Biochemist: The target is ribose-5-phosphate isomerase from a Clostridiales bacterium. Its site is largely helical and rich in lysine and arginine.

Target: MIILAYDHGAYKMFQKIKKYLSAQGIEYKEFASKEYDALDNFSSFAKSANTEVLKGNIGIYGCRSGLGMSMASNRKKGIRGALCINPRFAQMSRKHNDANVCILPCDYICFCRAKRIINKFLKTEFLGGKYQKRVDELDDIN

Starting minibinder, 79 residues: QSEVEALIERKRRIADSIDEYLEYVDDAKEDVENAQEEVPEGSEESKEYQRIFNALEAEADRYEAIADRIDNEIEELEQ

Folding the sequences together gives this model.
């Protein structure tokens, strides 16, 4: 199951992403305003979505630049959110960092690129080995 | 109407084809990167892999721009 979290800045992009996921037969659960709401708060959406990601799901979050969502999501132990500007970022975040949340900078990418990023993120496996030790150290930071 | 709907559907099929092609390109780029990791840094073989990667990236950029234009055209027709 894919967990979506997005604010008003990503609203239009995520309406297209939801149609794409449905067309691919991929189930999702979203945390966002039901309609466009210029005053919504990405932090509360990230908080709620993080809970579902920690159950073993993959997250796809978004805002205008992705920076706010990145900062908000990564406040929670066990969340490994990766801001992905292209498919290479998605690939590396999975291979080396076992990222469990893909964060989209919706003002800086088109829908075609968002699909490329999502597809690469979902199909790339974590390499493990030496990278596992690095990931384990993230959860020990105080 | 019916003509507009047919036009939207044709554009969607083209965009879907481009999306499939770009997934192939992205996979090819990964294969090139993996091959480059197996050869000495700075070698002629490494430089050739870098040239191939760069060509694939340029290809991806070109088709992404086309897909973006098609997506925008579909949005205009749906409004």
């Amino acid at each position: 199951m894919i967990i979506l979290a997005y604010d008003h800045g990503a609203y239009k992009m995520f309406q297209k992403i939801k149609k794409y996921l449905s067309a691919q037969g991929i189930e999702y659960k979203e945390f966002a305003s039901k309609e466009y709401d210029a005053l919504d708060n990405f932090s509360s959406f990230a908080k709620s979505a993080n809970t579902e990601v920690l159950k073993g799901n993959i997250g796809i979050y978004g805002c205008r630049s992705g920076l706010g969502m990145s900062m908000a999501s990564n406040r929670k132990k066990g969340i490994r959110g990766a801001l992905c500007i292209n498919p290479r970022f998605a690939q590396m975040s999975r291979k080396h960092n076992d990222a469990n949340v893909c964060i989209l900078p919706c003002d800086y990418i088109c829908f075609c690129r968002a699909k490329r990023i999502i597809n690469k993120f979902l199909k790339t496996e974590f390499l493990g080995g030496k990278y596992q030790k690095r990931v384990d150290e993230l959860d020990d930071i105080n | 109407q019916s003509e507009v709907e047919a036009l939207i559907e044709r554009k969607r099929r083209i965009a879907d084809s481009i999306d499939e092609y770009l997934e192939y390109v992205d996979d090819a780029k990964e294969d090139v990167e993996n091959a480059q990791e197996e050869v000495p840094e700075g070698s002629e073989e490494s430089k050739e892999y870098q040239r191939i990667f760069n060509a694939l990236e340029a290809e991806a950029d070109r088709y992404e721009a086309i897909a973006d234009r098609i997506d925008n055209e579909i949005e205009e027709l749906e409004q």

Structural biologist: All structures and outcomes here come from computation, not measurement. Each mutant is made from, and compared with, the template, the best design so far.

Biochemist: In the binder's first helix, D26 meets target P87 and R116, and D27 pairs with target K120 and K123. In its second, E64 lies against target C110 and C112 and pairs with R113 and R116. What about D26->Q, D27->R and E64->W?

Structural biologist: Predicted affinity falls sharply. No reliable pose emerges, plausibly because three acids facing positive charges disappear.

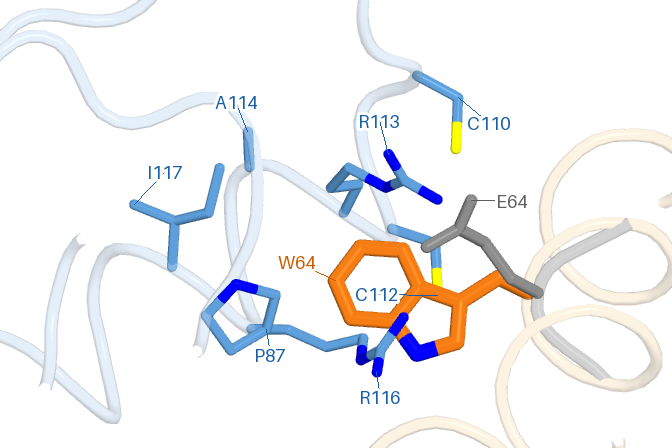
E64->W overlaid near target R113 and R116, with the old side chain gray, the new orange and target residues blue. Only one of the repeated predictions is pictured each time, with dashes for its possible hydrogen bonds; the description keeps to bonds found in a majority of the models.

Biochemist: Binder E30 contacts target Q91 and K120, and binder D68 touches target C110. What do E30->G, E64->D and D68->K give?

Structural biologist: A large predicted loss. The binder's placement is uncertain, so contacts cannot single out a cause.

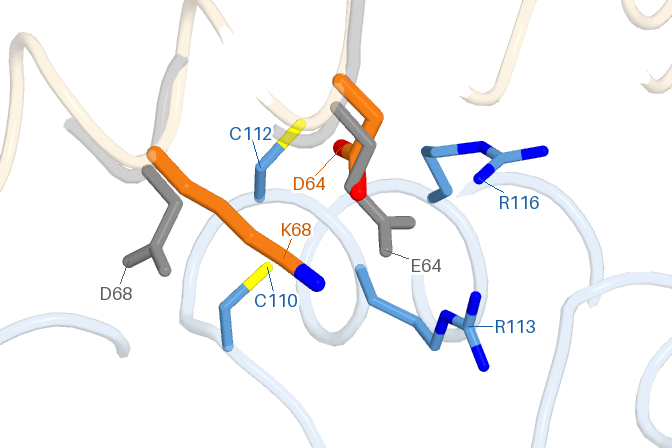
E64->D and D68->K overlaid near target C110, R113 and R116.

Biochemist: Binder A67 rests on target C112, and binder E75 pairs with target K12 and K16. How about A67->Y, D68->H and E75->F?

Structural biologist: Predicted affinity falls steeply. The tyrosine keeps target C112 and hydrogen-bonds to K115, but the histidine only grazes target C110 and the phenylalanine finds no steady partner. Lost salt bridges may outweigh the new bond.

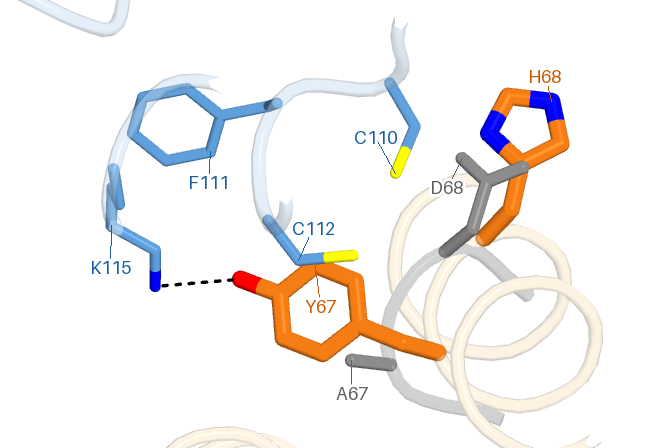
A67->Y and D68->H beside target C110, C112 and K115.

Biochemist: And D27->E, E30->Q and E64->F, at acids facing the target's lysines and arginines?

Structural biologist: The predicted loss is large, with no dependable pose. Neutralizing two salt-bridging glutamates is a possible cause.

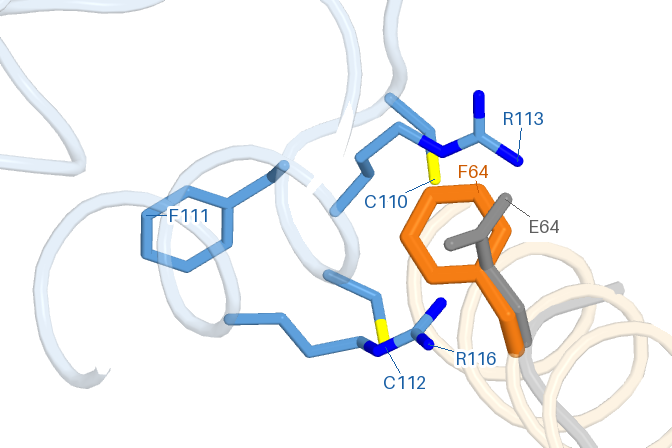
E64->F overlaid near target C110, R113 and R116.

Biochemist: Binder N34 just brushes target K95. What if N34->Q accompanies A67->R, beside target C112?

Structural biologist: Predicted affinity falls a long way. The pose is unresolved, though arginine may be too bulky or too positive near target K115.

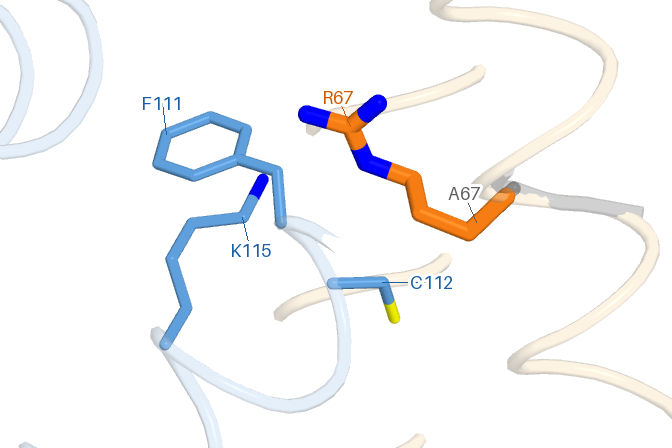
A67->R overlaid near target F111, C112 and K115.

Biochemist: Binder E23 hydrogen-bonds to target N119. What about E23->M with A67->L?

Structural biologist: That brings a predicted loss. The binder sits differently, with methionine against target R113 and leucine against target R88, suggesting that this pair suits the original arrangement poorly.

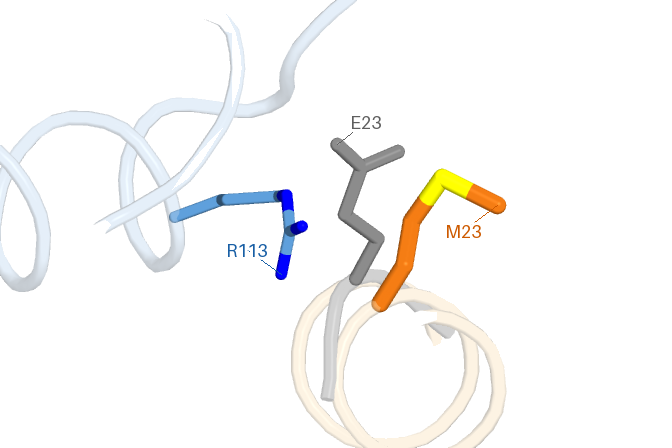
E23->M beside target R113, with the binders superimposed.

Biochemist: Binder K29 sits near a like charge, target R116. How does K29->R fare with E30->D and E64->Y, at two salt-bridging positions?

Structural biologist: Predicted affinity falls heavily, and no convincing pose appears. The arginine presumably retains the repulsion, while tyrosine cannot replace glutamate's charge.

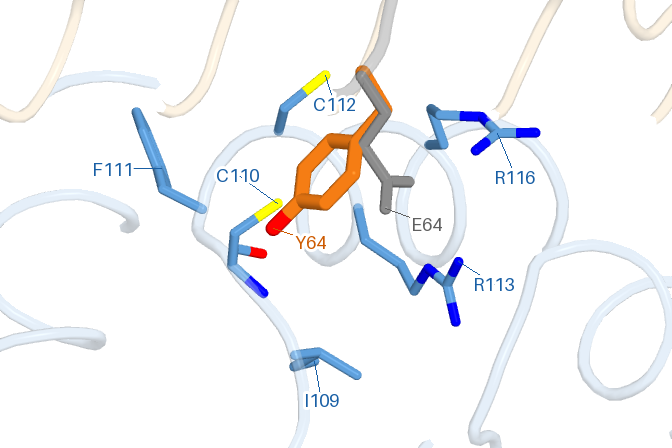
E64->Y overlaid near target C110, F111, R113 and R116.

Biochemist: Binder D19 pairs with target K115, while binder D31 has no steady partner. What of D19->T, D31->P and E64->D?

Structural biologist: This mutant shows a large predicted loss. Threonine hydrogen-bonds to target K115, and the shorter acid keeps both arginine bridges but stops packing against target C112 and R113. Proline may also disturb the first helix.

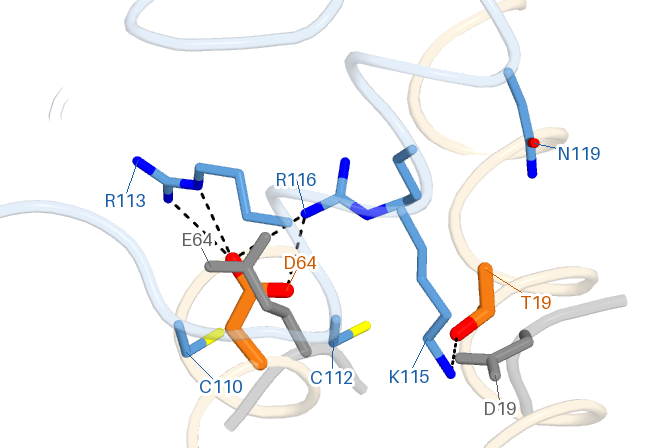
E64->D and D19->T beside target R113, K115 and R116.

Biochemist: Suppose only K29->R and E64->Y are made, both near target R116?

Structural biologist: Again predicted affinity falls sharply, without a trustworthy pose. This pair therefore does harm even with binder E30 intact, perhaps through the lost arginine bridges.

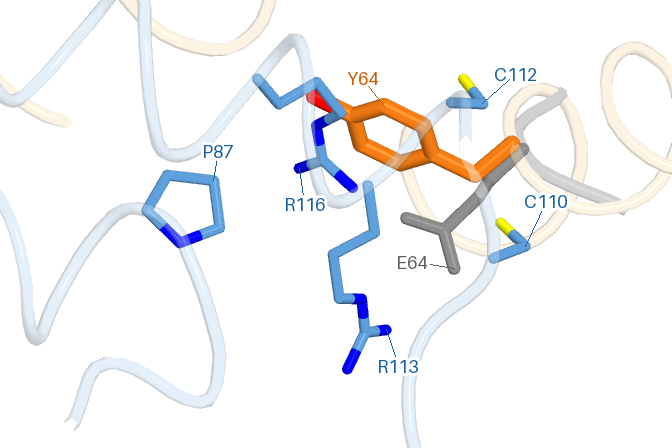
E64->Y overlaid near target C112, R113 and R116.

Biochemist: Binder E33 pairs with target R88. What happens with E33->D, E64->D and D68->E, which all preserve charge?

Structural biologist: A large predicted loss follows. In a different pose, binder D33 lacks a partner, while the other two acids pair with target K120, the glutamate also with K123. Side-chain length seems to matter alongside charge.

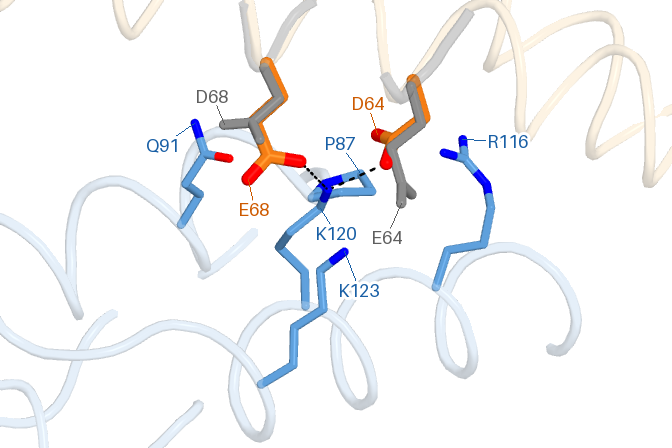
E64->D and D68->E near target K120 and K123, with the binders superimposed.

Biochemist: Binder D61 pairs with target R113. What about D61->Y plus D27->S and E30->A, opposite target K120?

Structural biologist: Predicted affinity falls greatly. The binder cannot be placed reliably, probably because three salt-bridging acids go at once.

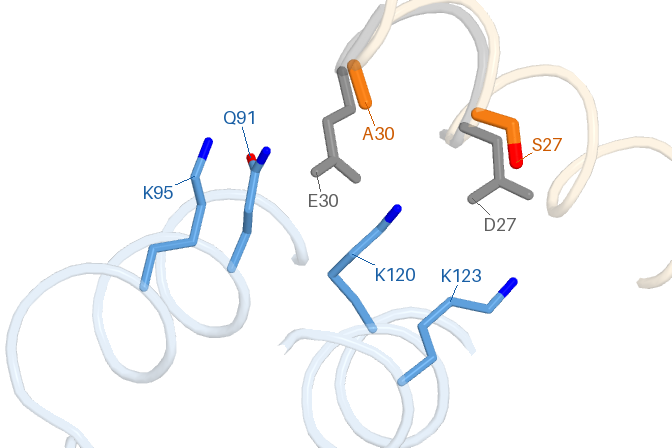
E30->A and D27->S overlaid near target Q91, K120 and K123.

Biochemist: Binder A15 makes no steady contact. How does A15->D do with D19->T, at the partner of target K115?

Structural biologist: Predicted affinity rises. The new aspartate forms a salt bridge with target K115, while threonine packs against that lysine and hydrogen-bonds to it. Moving the charge one helical turn likely lets both residues hold it. This mutant becomes the template.

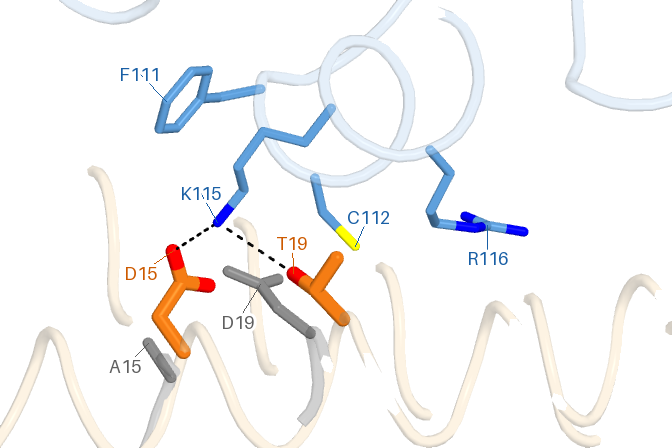
D19->T and A15->D beside target K115 and R116.

Biochemist: Binder E23 now touches target R116 and N119, binder D71 meets target K16 and F111, and binder E75 pairs with target K12. What do E23->L, D71->E and E75->D bring?

Structural biologist: A predicted gain, and all three swaps carry forward. Leucine keeps the packing, and aspartate keeps the bridge to target K12. Binder E71 hydrogen-bonds to the backbone of target F111 and C112. Its extra length may help it reach this helix start, where exposed amides suit an acid, though no swap is isolated.

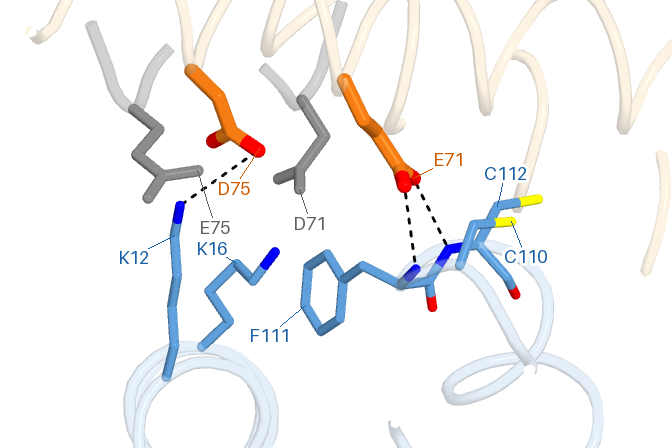
D71->E and E75->D near target K12, K16, F111 and C112.

Biochemist: What about E33->D, E64->D and E71->D, shortening the acids at target R88, R113 and F111, respectively?

Structural biologist: Predicted affinity falls. The arginine bridges survive, but binder D64 loses its packing, and binder D71 trades the backbone bonds for target K16. Glutamate's reach probably matters at those two positions.

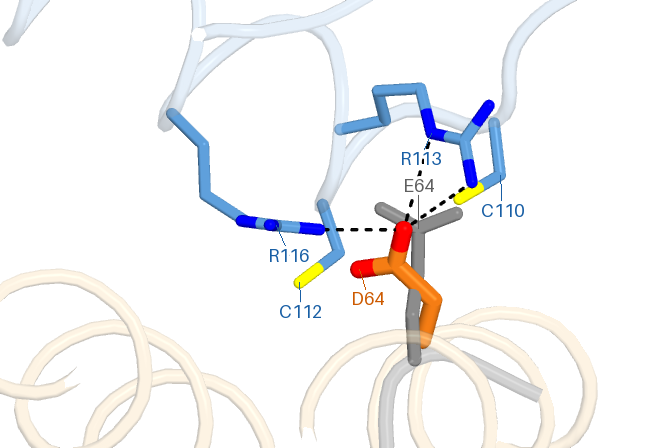
E64->D beside target C110, R113 and R116.

Biochemist: Binder E30 now contacts target Q91, K95 and K120. What if E30->G joins E33->D and D68->K, facing target R88 and C110?

Structural biologist: There is a predicted gain, making this the template. Glycine hardly meets target Q91, aspartate holds target R88 and adds M92, and lysine rests on target C110. Binder N34 and E37 now engage target K95, perhaps compensating for the missing glutamate. Each swap appeared earlier in losing mutants containing E64->D, which casts suspicion on that change, although the backgrounds differ.

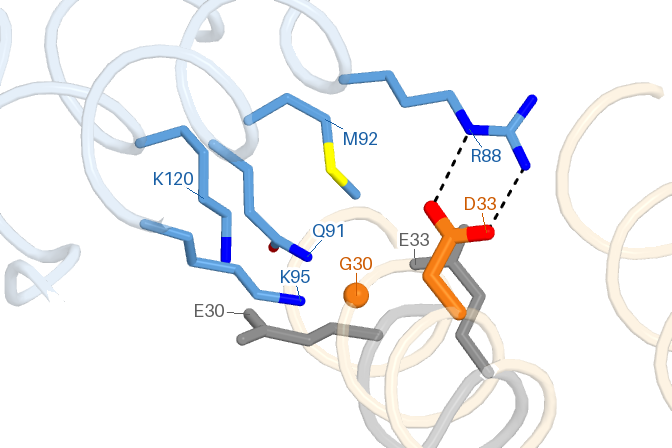
E33->D and E30->G near target R88, Q91, M92 and K95.

Biochemist: And D26->M with D33->H, where the acids pair with target R116 and R88?

Structural biologist: Predicted affinity falls steeply. The pose shifts, with methionine against target P87 and K120 and histidine lacking steady contact. Packing apparently cannot replace the two salt bridges.

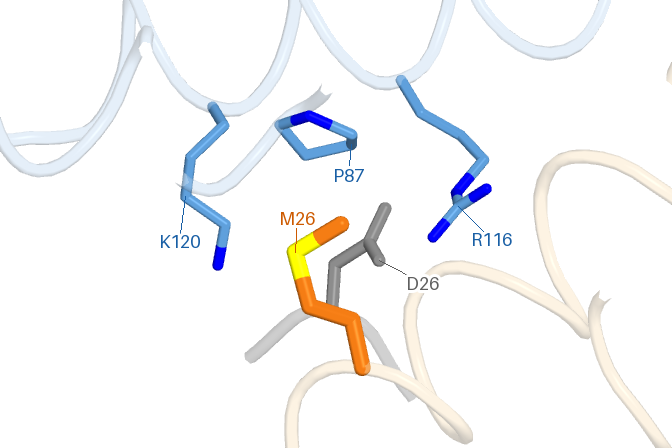
D26->M near target P87, R116 and K120.

Biochemist: Binder D15 and E71 both pair with target K115, and the latter bonds to target C112's backbone. What about D15->S and E71->R?

Structural biologist: The predicted loss is large, and the pose uncertain. Removing both acids and adding a positive charge near that lysine probably turns attraction into repulsion.

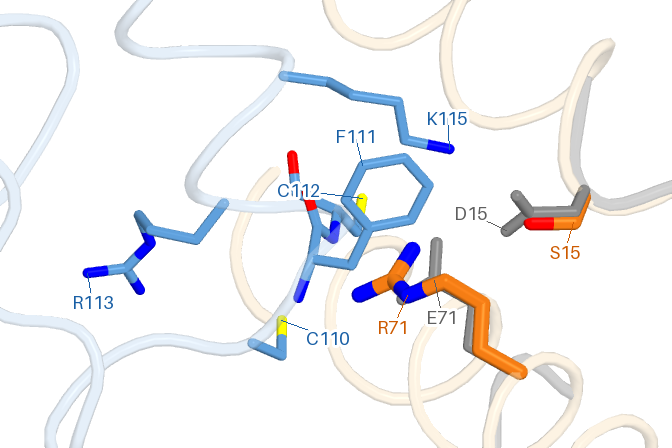
E71->R and D15->S overlaid near target F111, C112 and K115.

Biochemist: Which design is best overall?

Structural biologist: The one carrying A15->D, D19->T, E23->L, E30->G, E33->D, D68->K, D71->E and E75->D, with a confidently modelled interface and a large predicted gain over the start.

Final sequence: QSEVEALIERKRRIDDSITEYLLYVDDAKGDVDNAQEEVPEGSEESKEYQRIFNALEAEADRYEAIAKRIENEIDELEQ

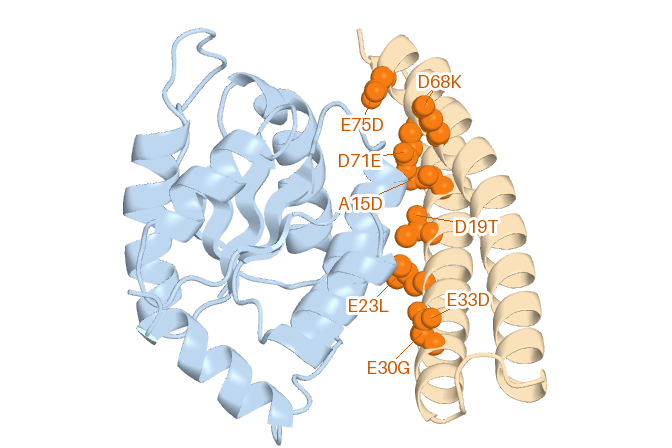
The final complex, with the target pale blue, the binder pale orange and side chains that differ from the start as orange spheres.

Biochemist: So what does this target want from a binder?

Structural biologist: The predictions favor well-placed acids: binder D15 at target K115, binder D26 at target R116, binder D27 at target K120 and K123, and binder D33 and E37 at target R88 and K95. They favor glutamate's length at binder 64, for packing plus arginine bridges, and at 71, for reaching the target backbone. Binder T19 supplies a hydrogen bond, binder L22 and L23 supply nonpolar packing, and binder A67 stays small.

Because swaps come in groups, individual roles remain inferences. Still, the predictions argue against aromatic or shorter residues at binder 64, bulk at 67, proline within a helix, and removing salt-bridging acids without giving their partners a replacement.